Interviewer: The target is the bacterial ribonuclease VapC: MSVLLDTHVWVWWLTARSPLPARERDALDALAGRRDLCLSAISLWEAQMLHSKARLEIPLALADWLEQAADERMLTVLPLDTAVVLALESLPRSFHGDPADRLIVATARSRRMPLATHDAAIRRSRAVPLWKA

The starting nanobody, numbered sequentially along its chain, is: QWQLVESGGGLVQAGGSLRLSCTASGFTLSNAFVGWYRQTAGNEREWVAFIHGGGLTRYADSVKGRFTISRDNAKNTVYLQMNSLKPEDTAVYYCAALVPRPGGGRFVYAYWGQGTPVTVSS

Folding the sequences together gives this model.
């Protein structure tokens, strides 16, 4: 069963001494080894935004880092397609996430996969099944 | 104090081998992404290899088949085994890991070692 990463879990998975619990990191490593790990294309855009704001300071050009961080041997990048856009129509009215969060949750809903996230608002929203390591 | 320290560089003849080490102190590398990079005078650093906790390794085309990256978590160290060295491998070699900023939530930054020079003579 494939799991969708939200942006901050993806970035934390790639960092040393991140807040990500060891049990979750180990489980994500196993999912990546089986090619059961997915990332929304919207997360690539969010990484660009974090980089432009100096919140993601990486040791090489952004393009090179994204190729490594989203390497196809670890994970599958899912596109923004019609199914994702239509899934926005099904989000609970109570879910007030910003546009990127809404698109990531819609991606998970359209593909019927759980979302790996530590975002409290997404977790409280019940808009998508949550991945549990 | 957090540090990444590269070692193992030096002078070697073409065709020879060196093993570089990247050891962290003050924090644990665990299974995070760790990369090796190199820089020649007047040029930007170029990526050489990286290793991730799932055992995933990736190499720049210029070093595939000659270099091997590995990790020893008991020693908190990532290695770069460099075989069949060529004069064009001459550079200062750096390791880097992403680390979170204190109090920064989703902020991360590259934490670099100081570099270890490698010279390959013909």
């Amino acid at each position: 069963m494939s799991v969708l990463l939200d942006t901050h879990v993806w970035v934390w998975w790639l960092t040393a001494r991140s807040p990500l619990p060891a049990r979750e990191r180990d489980a994500l490593d196993a999912l990546a080894g089986r090619r059961d790990l997915c990332l929304s294309a919207i997360s690539l855009w969010e990484a660009q935004m974090l980089h432009s704001k100096a919140r993601l300071e990486i040791p090489l050009a952004l393009a090179d880092w994204l190729e490594q961080a989203a390497d196809e041997r670890m994970l599958t990048v899912l596109p923004l397609d019609t199914a994702v856009v239509l899934a926005l129509e099904s989000l609970p009215r109570s879910f007030h996430g910003d546009p990127a969060d809404r698109l990531i949750v819609a991606t998970a809903r359209s593909r019927r996969m759980p979302l790996a996230t530590h975002d409290a608002a997404i977790r409280r929203s019940r808009a998508v099944p949550l991945w549990k390591a | 104090q957090w540090q990444l320290v590269e070692s193992g560089g030096g002078l070697v003849q073409a065709g020879g081998s060196l093993r570089l080490s990247c050891t962290a102190s003050g924090f644990t590398l665990s299974n995070a992404f760790v990369g090796w990079y190199r820089q020649t005078a007047g040029n930007e650093r170029e990526w050489v290899a990286f290793i991730h906790g799932g055992g995933l390794t990736r190499y720049a085309d210029s070093v595939k088949g000659r270099f091997t990256i590995s990790r020893d978590n008991a020693k908190n160290t990532v290695y770069l085994q460099m075989n069949s060295l060529k004069p064009e491998d001459t550079a200062v070699y750096y390791c880097a890991a992403l680390v979170p900023r204190p109090g920064g939530g989703r902020f991360v930054y590259a934490y670099w070692g100081q570099g270890t020079p490698v010279t390959v003579s013909s």

Designer: All structures here are predicted, and each verdict on binding is computed from their interfaces, not measured.

Interviewer: What does G53N+R58K do? In CDR2, Gly53 grazes the target's Asp29, while Arg58 forms a salt bridge with target Asp71 and a hydrogen bond to the Glu67 backbone.

Designer: The pair is predicted to be strongly deleterious, with no reliable placement of the nanobody. Lysine may not reproduce arginine's hydrogen bonding, but either mutation could be responsible.

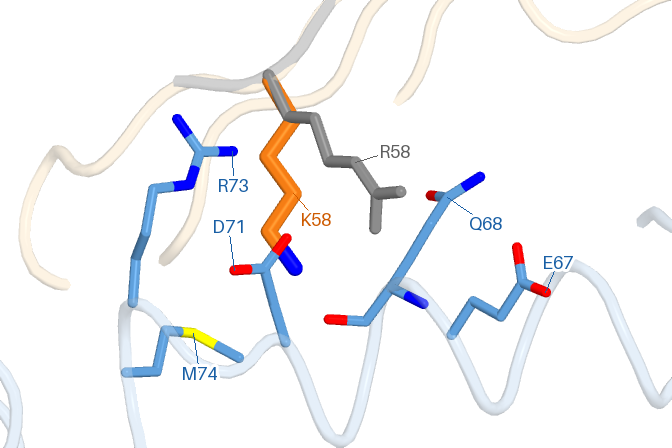
R58K overlaid on the earlier pose near target Glu67 and Asp71, with the old side chain gray, the new one orange and target residues blue. Throughout, dashed lines are the polar contacts of just the one model drawn; the text goes by what most predictions agree on, which may be fewer bonds.

Interviewer: And A110D? This CDR3 alanine pairs its backbone with target Glu57 and rests against Ile58 and Pro59.

Designer: The prediction is deleterious, and the binding geometry becomes uncertain. A carboxylate probably sits poorly beside nonpolar residues and a glutamate.

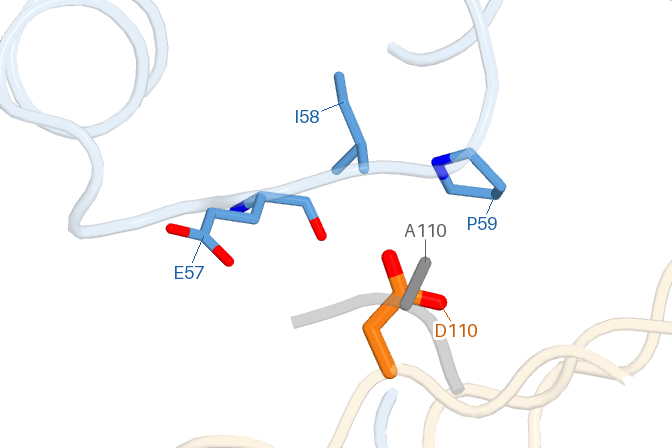
A110D overlaid on the earlier pose, with target Glu57, Ile58 and Pro59.

Interviewer: What about F50Y, where the CDR2 ring lies against target Gln68?

Designer: It is predicted to be neutral, so the start remains the incumbent. Tyrosine keeps that contact, and its hydroxyl apparently adds little.

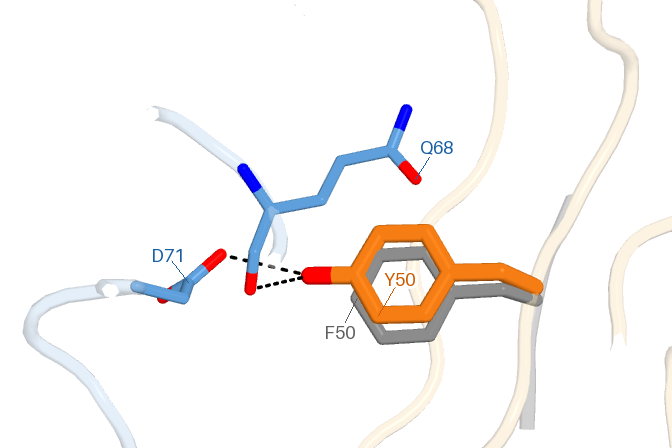
F50Y beside target Gln68 and Asp71.

Interviewer: CDR3's Val99 only brushes target Thr15 and Ala16. How does V99W fare?

Designer: It comes out as deleterious in the prediction. No dependable complex emerges; perhaps the indole is too bulky here.

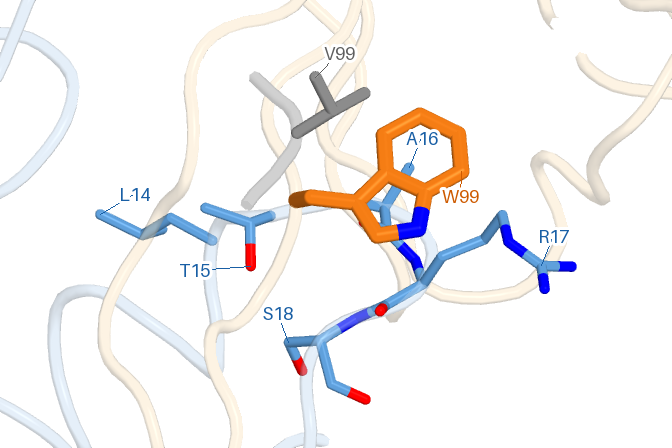
V99W overlaid on the earlier pose, near target Thr15 and Ala16.

Interviewer: Ala32 in CDR1 sits against those same target residues. What happens with A32L?

Designer: A strongly deleterious effect is predicted, again without a trustworthy pose. The space that accepts a methyl group probably cannot hold leucine.

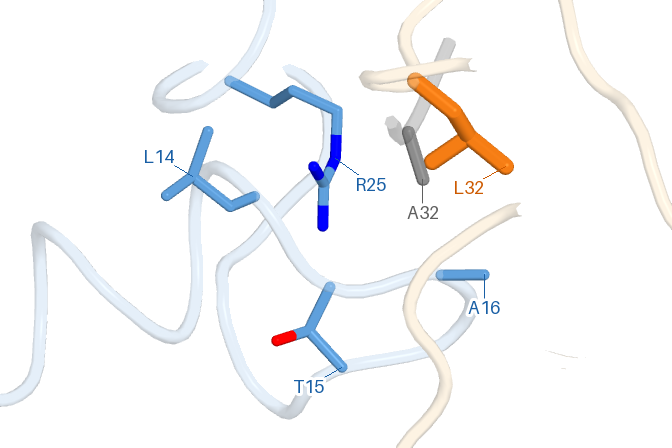
A32L beside target Thr15 and Ala16.

Interviewer: And G54I, at a CDR2 glycine that just reaches target Asp29?

Designer: That is predicted to be strongly beneficial, and it becomes the incumbent. Ile54 lies against the target's Asp29 and Ala32, probably covering helix surface that glycine leaves exposed.

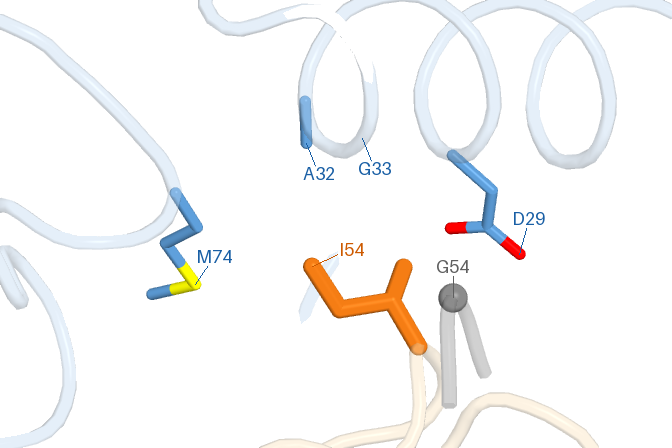
G54I with target Asp29, Ala32 and Met74.

Interviewer: What of T57S+L98K? The backbone of CDR2's Thr57 bonds to target Arg73. CDR3's Leu98 contacts target Thr15, Ile58 and Trp65 and pairs backbones with Ala16.

Designer: Together they are predicted to be strongly deleterious, leaving no credible pose. Burying a charge among nonpolar groups is a plausible cause, although serine's share is unknown.

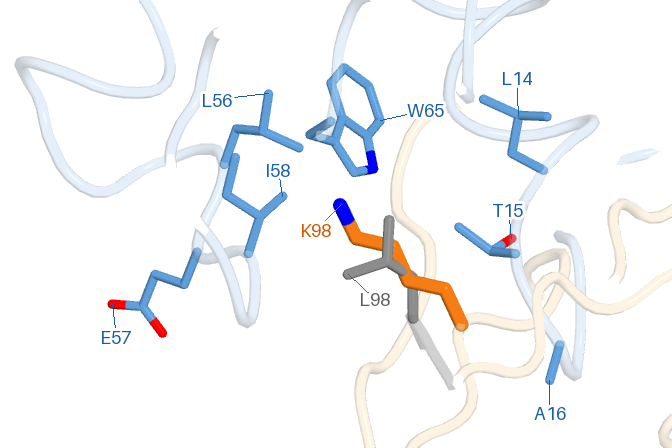
L98K overlaid on the earlier pose, among target Thr15, Ile58 and Trp65.

Interviewer: How about L98H alone, at that same site?

Designer: This too is strongly deleterious by prediction. His98 keeps the backbone bond and touches target Trp65 and Pro59, but loses Thr15 and Ile58. Binder Val108 also loses its backbone bond to target Arg55. The site seems to need a nonpolar side chain.

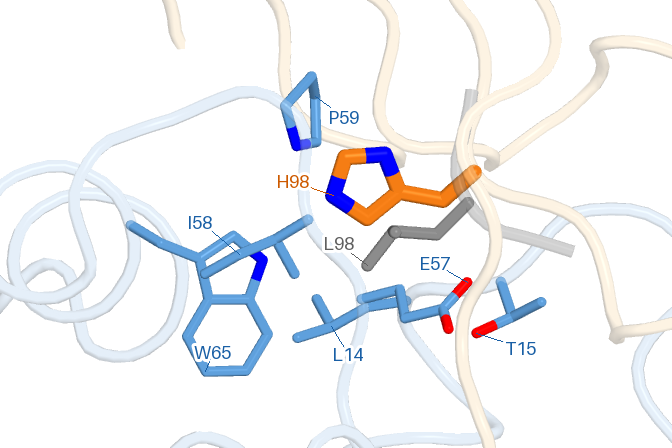
L98H with target Ile58, Pro59 and Trp65.

Interviewer: Arg106 in CDR3 touches target His8 and forms a salt bridge with Asp119. What does R106L do?

Designer: The mutation is predicted to be beneficial and joins G54I in the incumbent. Leu106 nestles among target Thr7, His8, Val11, Trp12 and Leu50. Covering this largely nonpolar patch apparently outweighs the lost salt bridge.

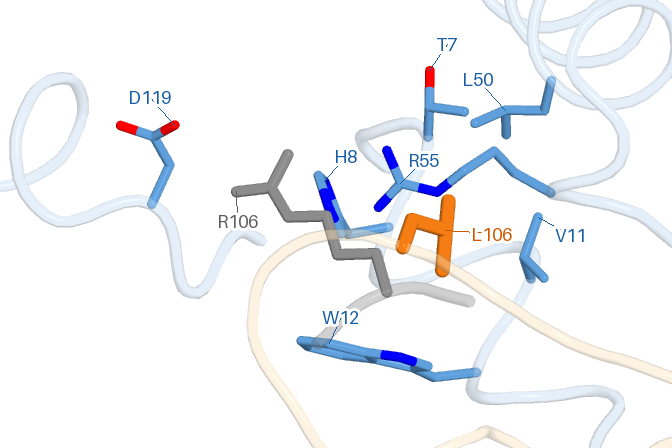
R106L with target His8, Val11, Trp12, Leu50 and Asp119.

Interviewer: And F50I+P100L? Binder Phe50 now contacts target Leu60 and Gln68, while CDR3's Pro100 meets target Thr15, Arg17 and Pro19.

Designer: The predicted effect is beneficial, so both carry forward. Ile50 keeps target Leu60, while Leu100 reaches target Trp12 and Ser18 and pairs backbones with Ala16. Unlike proline, leucine has a backbone NH to donate, which may help, but neither mutation can be credited alone. Binder Arg58 meanwhile loses its bridge to target Asp71.

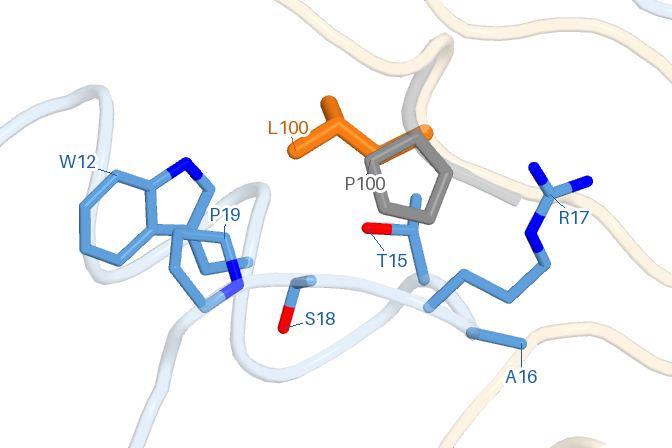
P100L with target Trp12, Ala16 and Ser18.

Interviewer: What if L100G removes the side chain touching target Trp12 and Ser18?

Designer: That design is predicted to be deleterious. The backbone bond survives but both side-chain contacts vanish, suggesting that leucine supplies more than an NH.

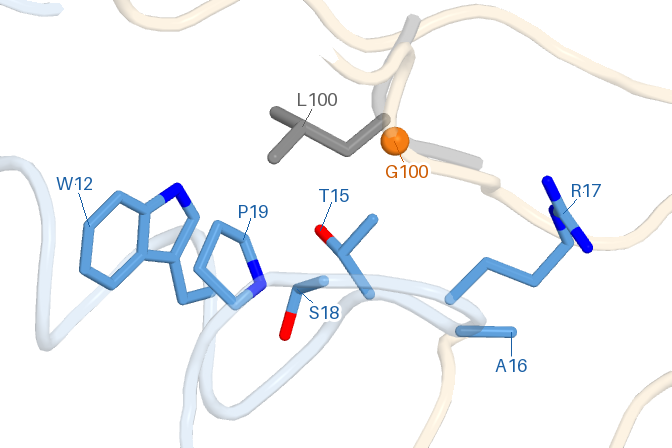
L100G near target Trp12, Ala16 and Ser18.

Interviewer: CDR1's Asn31 leans on target Trp13 and Arg25 and hydrogen-bonds to Asp29. How does N31G compare?

Designer: It is deleterious, according to the prediction. Gly31 offers only a backbone bond to target Arg25, which probably cannot replace asparagine's packing and polar contact.

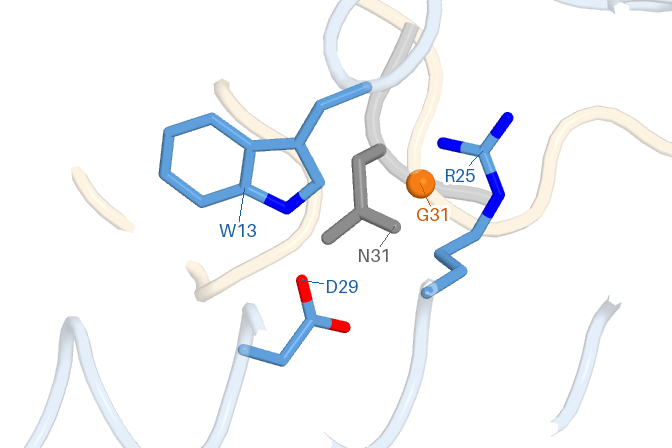
N31G with target Trp13, Arg25 and Asp29.

Interviewer: And F33L? This CDR1 ring touches target Leu14, Leu60, Trp65, Gln68 and Ala69.

Designer: Modelling marks it as deleterious. Of those partners, Leu33 retains only Leu14, including their backbone bond. Leucine seems too small to span the patch.

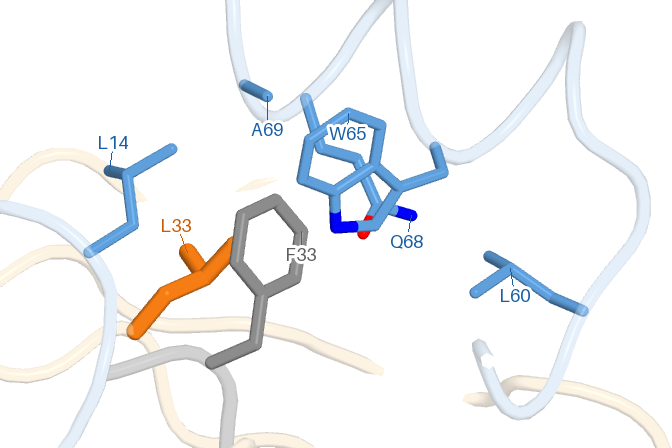
F33L among target Leu14, Leu60, Trp65, Gln68 and Ala69.

Interviewer: The binder's Leu56, in CDR2, lies across target Asp71, Arg73 and Met74. What comes of L56K?

Designer: A deleterious change is predicted. Lysine still touches Arg73 and Met74, but brings its positive charge near the arginine, which likely repels it.

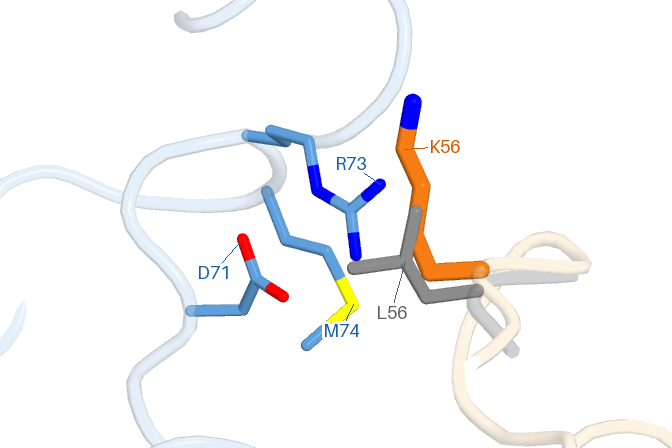
L56K beside target Asp71, Arg73 and Met74.

Interviewer: What about N31G+G53Q? Binder Asn31 engages target Trp13, Arg25 and Asp29, and binder Gly53 now skims target Leu14 and Met74.

Designer: The combination is predicted to be deleterious. Gln53 hydrogen-bonds to the target's Trp13 backbone, while Gly31 again has just its bond to Arg25. N31G alone fares similarly, so glutamine apparently fails to compensate.

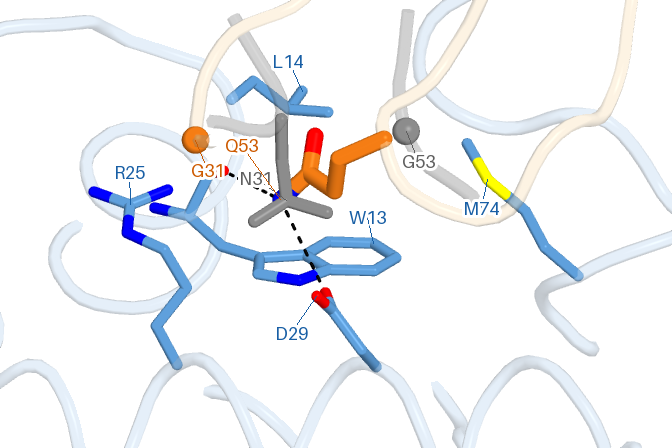
N31G+G53Q with target Trp13, Leu14, Arg25 and Asp29.

Interviewer: Binder Leu106 currently contacts target His8, Val11 and Leu50. How does the reversal L106R fare?

Designer: Restoring arginine is predicted to be deleterious. It touches only His8, with no bridge to target Asp119, supporting the inference that this patch prefers nonpolar coverage.

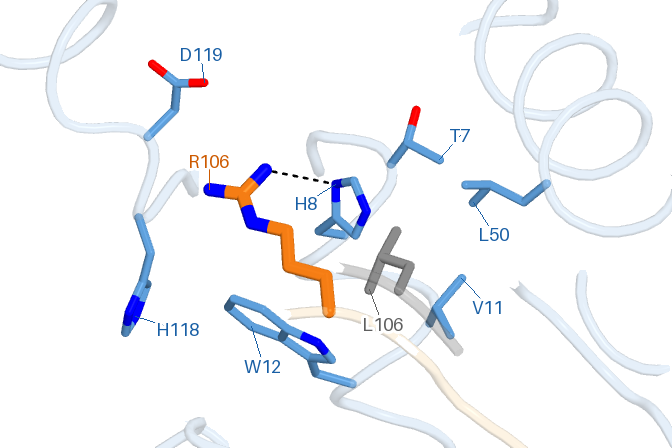
L106R with target His8, Val11, Leu50 and Asp119.

Interviewer: And L56V, shortening the side chain over target Asp71, Arg73 and Met74?

Designer: Here the prediction is neutral, and the incumbent keeps leucine. Valine holds the same partners and adds a backbone bond to target Gln68. A smaller aliphatic residue seems sufficient.

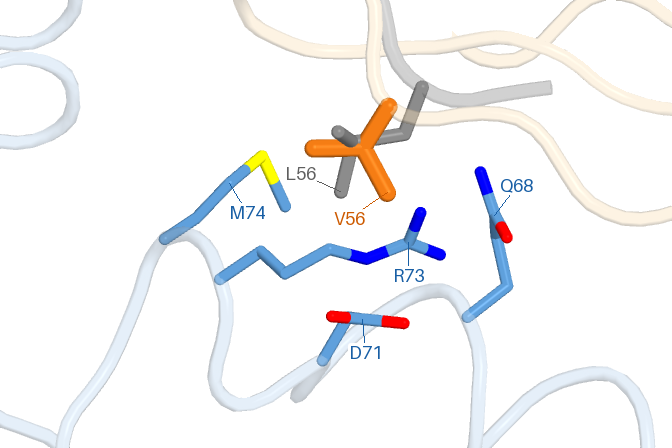
L56V with target Gln68, Asp71, Arg73 and Met74.

Interviewer: What does S30T+L106F do? CDR1's Ser30 touches and hydrogen-bonds to target Arg25, and binder Leu106 covers target His8, Val11 and Leu50.

Designer: They are predicted to be deleterious together. Thr30 loses the hydrogen bond and scarcely reaches Arg25, while Phe106 keeps leucine's partners. The lost bond or the ring's bulk could explain it; this design cannot separate them.

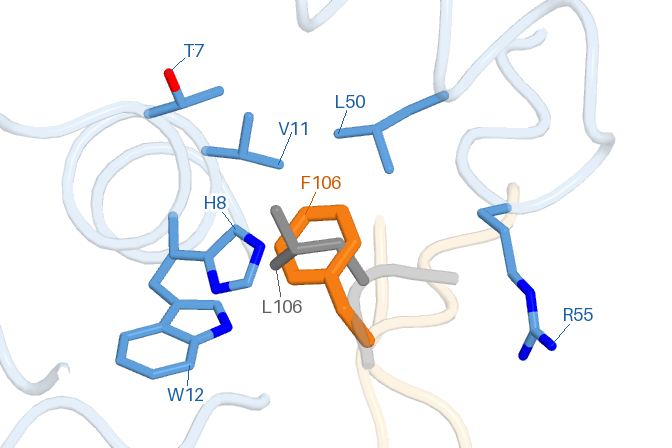
L106F among target His8, Val11 and Leu50.

Interviewer: Which design ranks highest overall?

Designer: The one carrying F50I+G54I+P100L+R106L, a set predicted to be strongly beneficial relative to the start, with a confidently modelled interface: QWQLVESGGGLVQAGGSLRLSCTASGFTLSNAFVGWYRQTAGNEREWVAIIHGIGLTRYADSVKGRFTISRDNAKNTVYLQMNSLKPEDTAVYYCAALVLRPGGGLFVYAYWGQGTPVTVSS

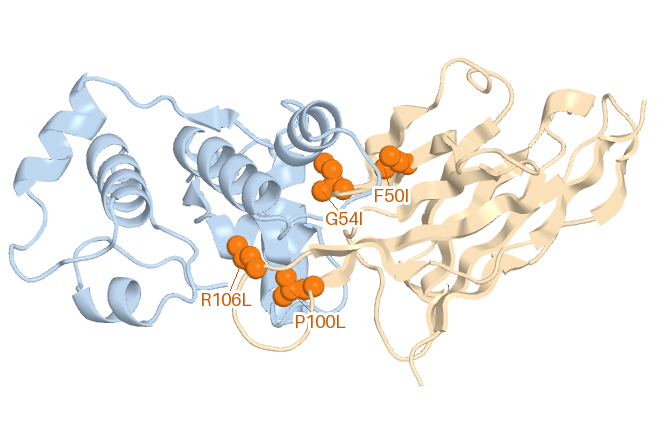
The whole final complex, with the target pale blue, the binder pale orange and side chains that differ from the start as orange spheres.

Interviewer: What does this target want from a binder?

Designer: The predictions favor nonpolar coverage around backbone hydrogen bonds. In CDR3, Leu98 and Leu100 pair with the target's Ala16, while Val108 and Ala110 pair with its Arg55 to Glu57 stretch. Leucine is preferred at binder positions 98, 100 and 106, facing target Ile58, Trp12 and the Val11 patch respectively.

In CDR1, they favor a small Ala32, an aromatic Phe33, and Asn31 bonding to target Asp29, possibly with Ser30 holding target Arg25. In CDR2, they favor isoleucine at 54 and leucine or valine at 56. Position 50 appears tolerant, and Arg58 finds an acidic partner, target Asp64 in the final model.

They argue against aspartate at binder position 110, lysine at 56, arginine at 106, polar residues at 98, added bulk at 32 or 99, and glycine at 31 or 100.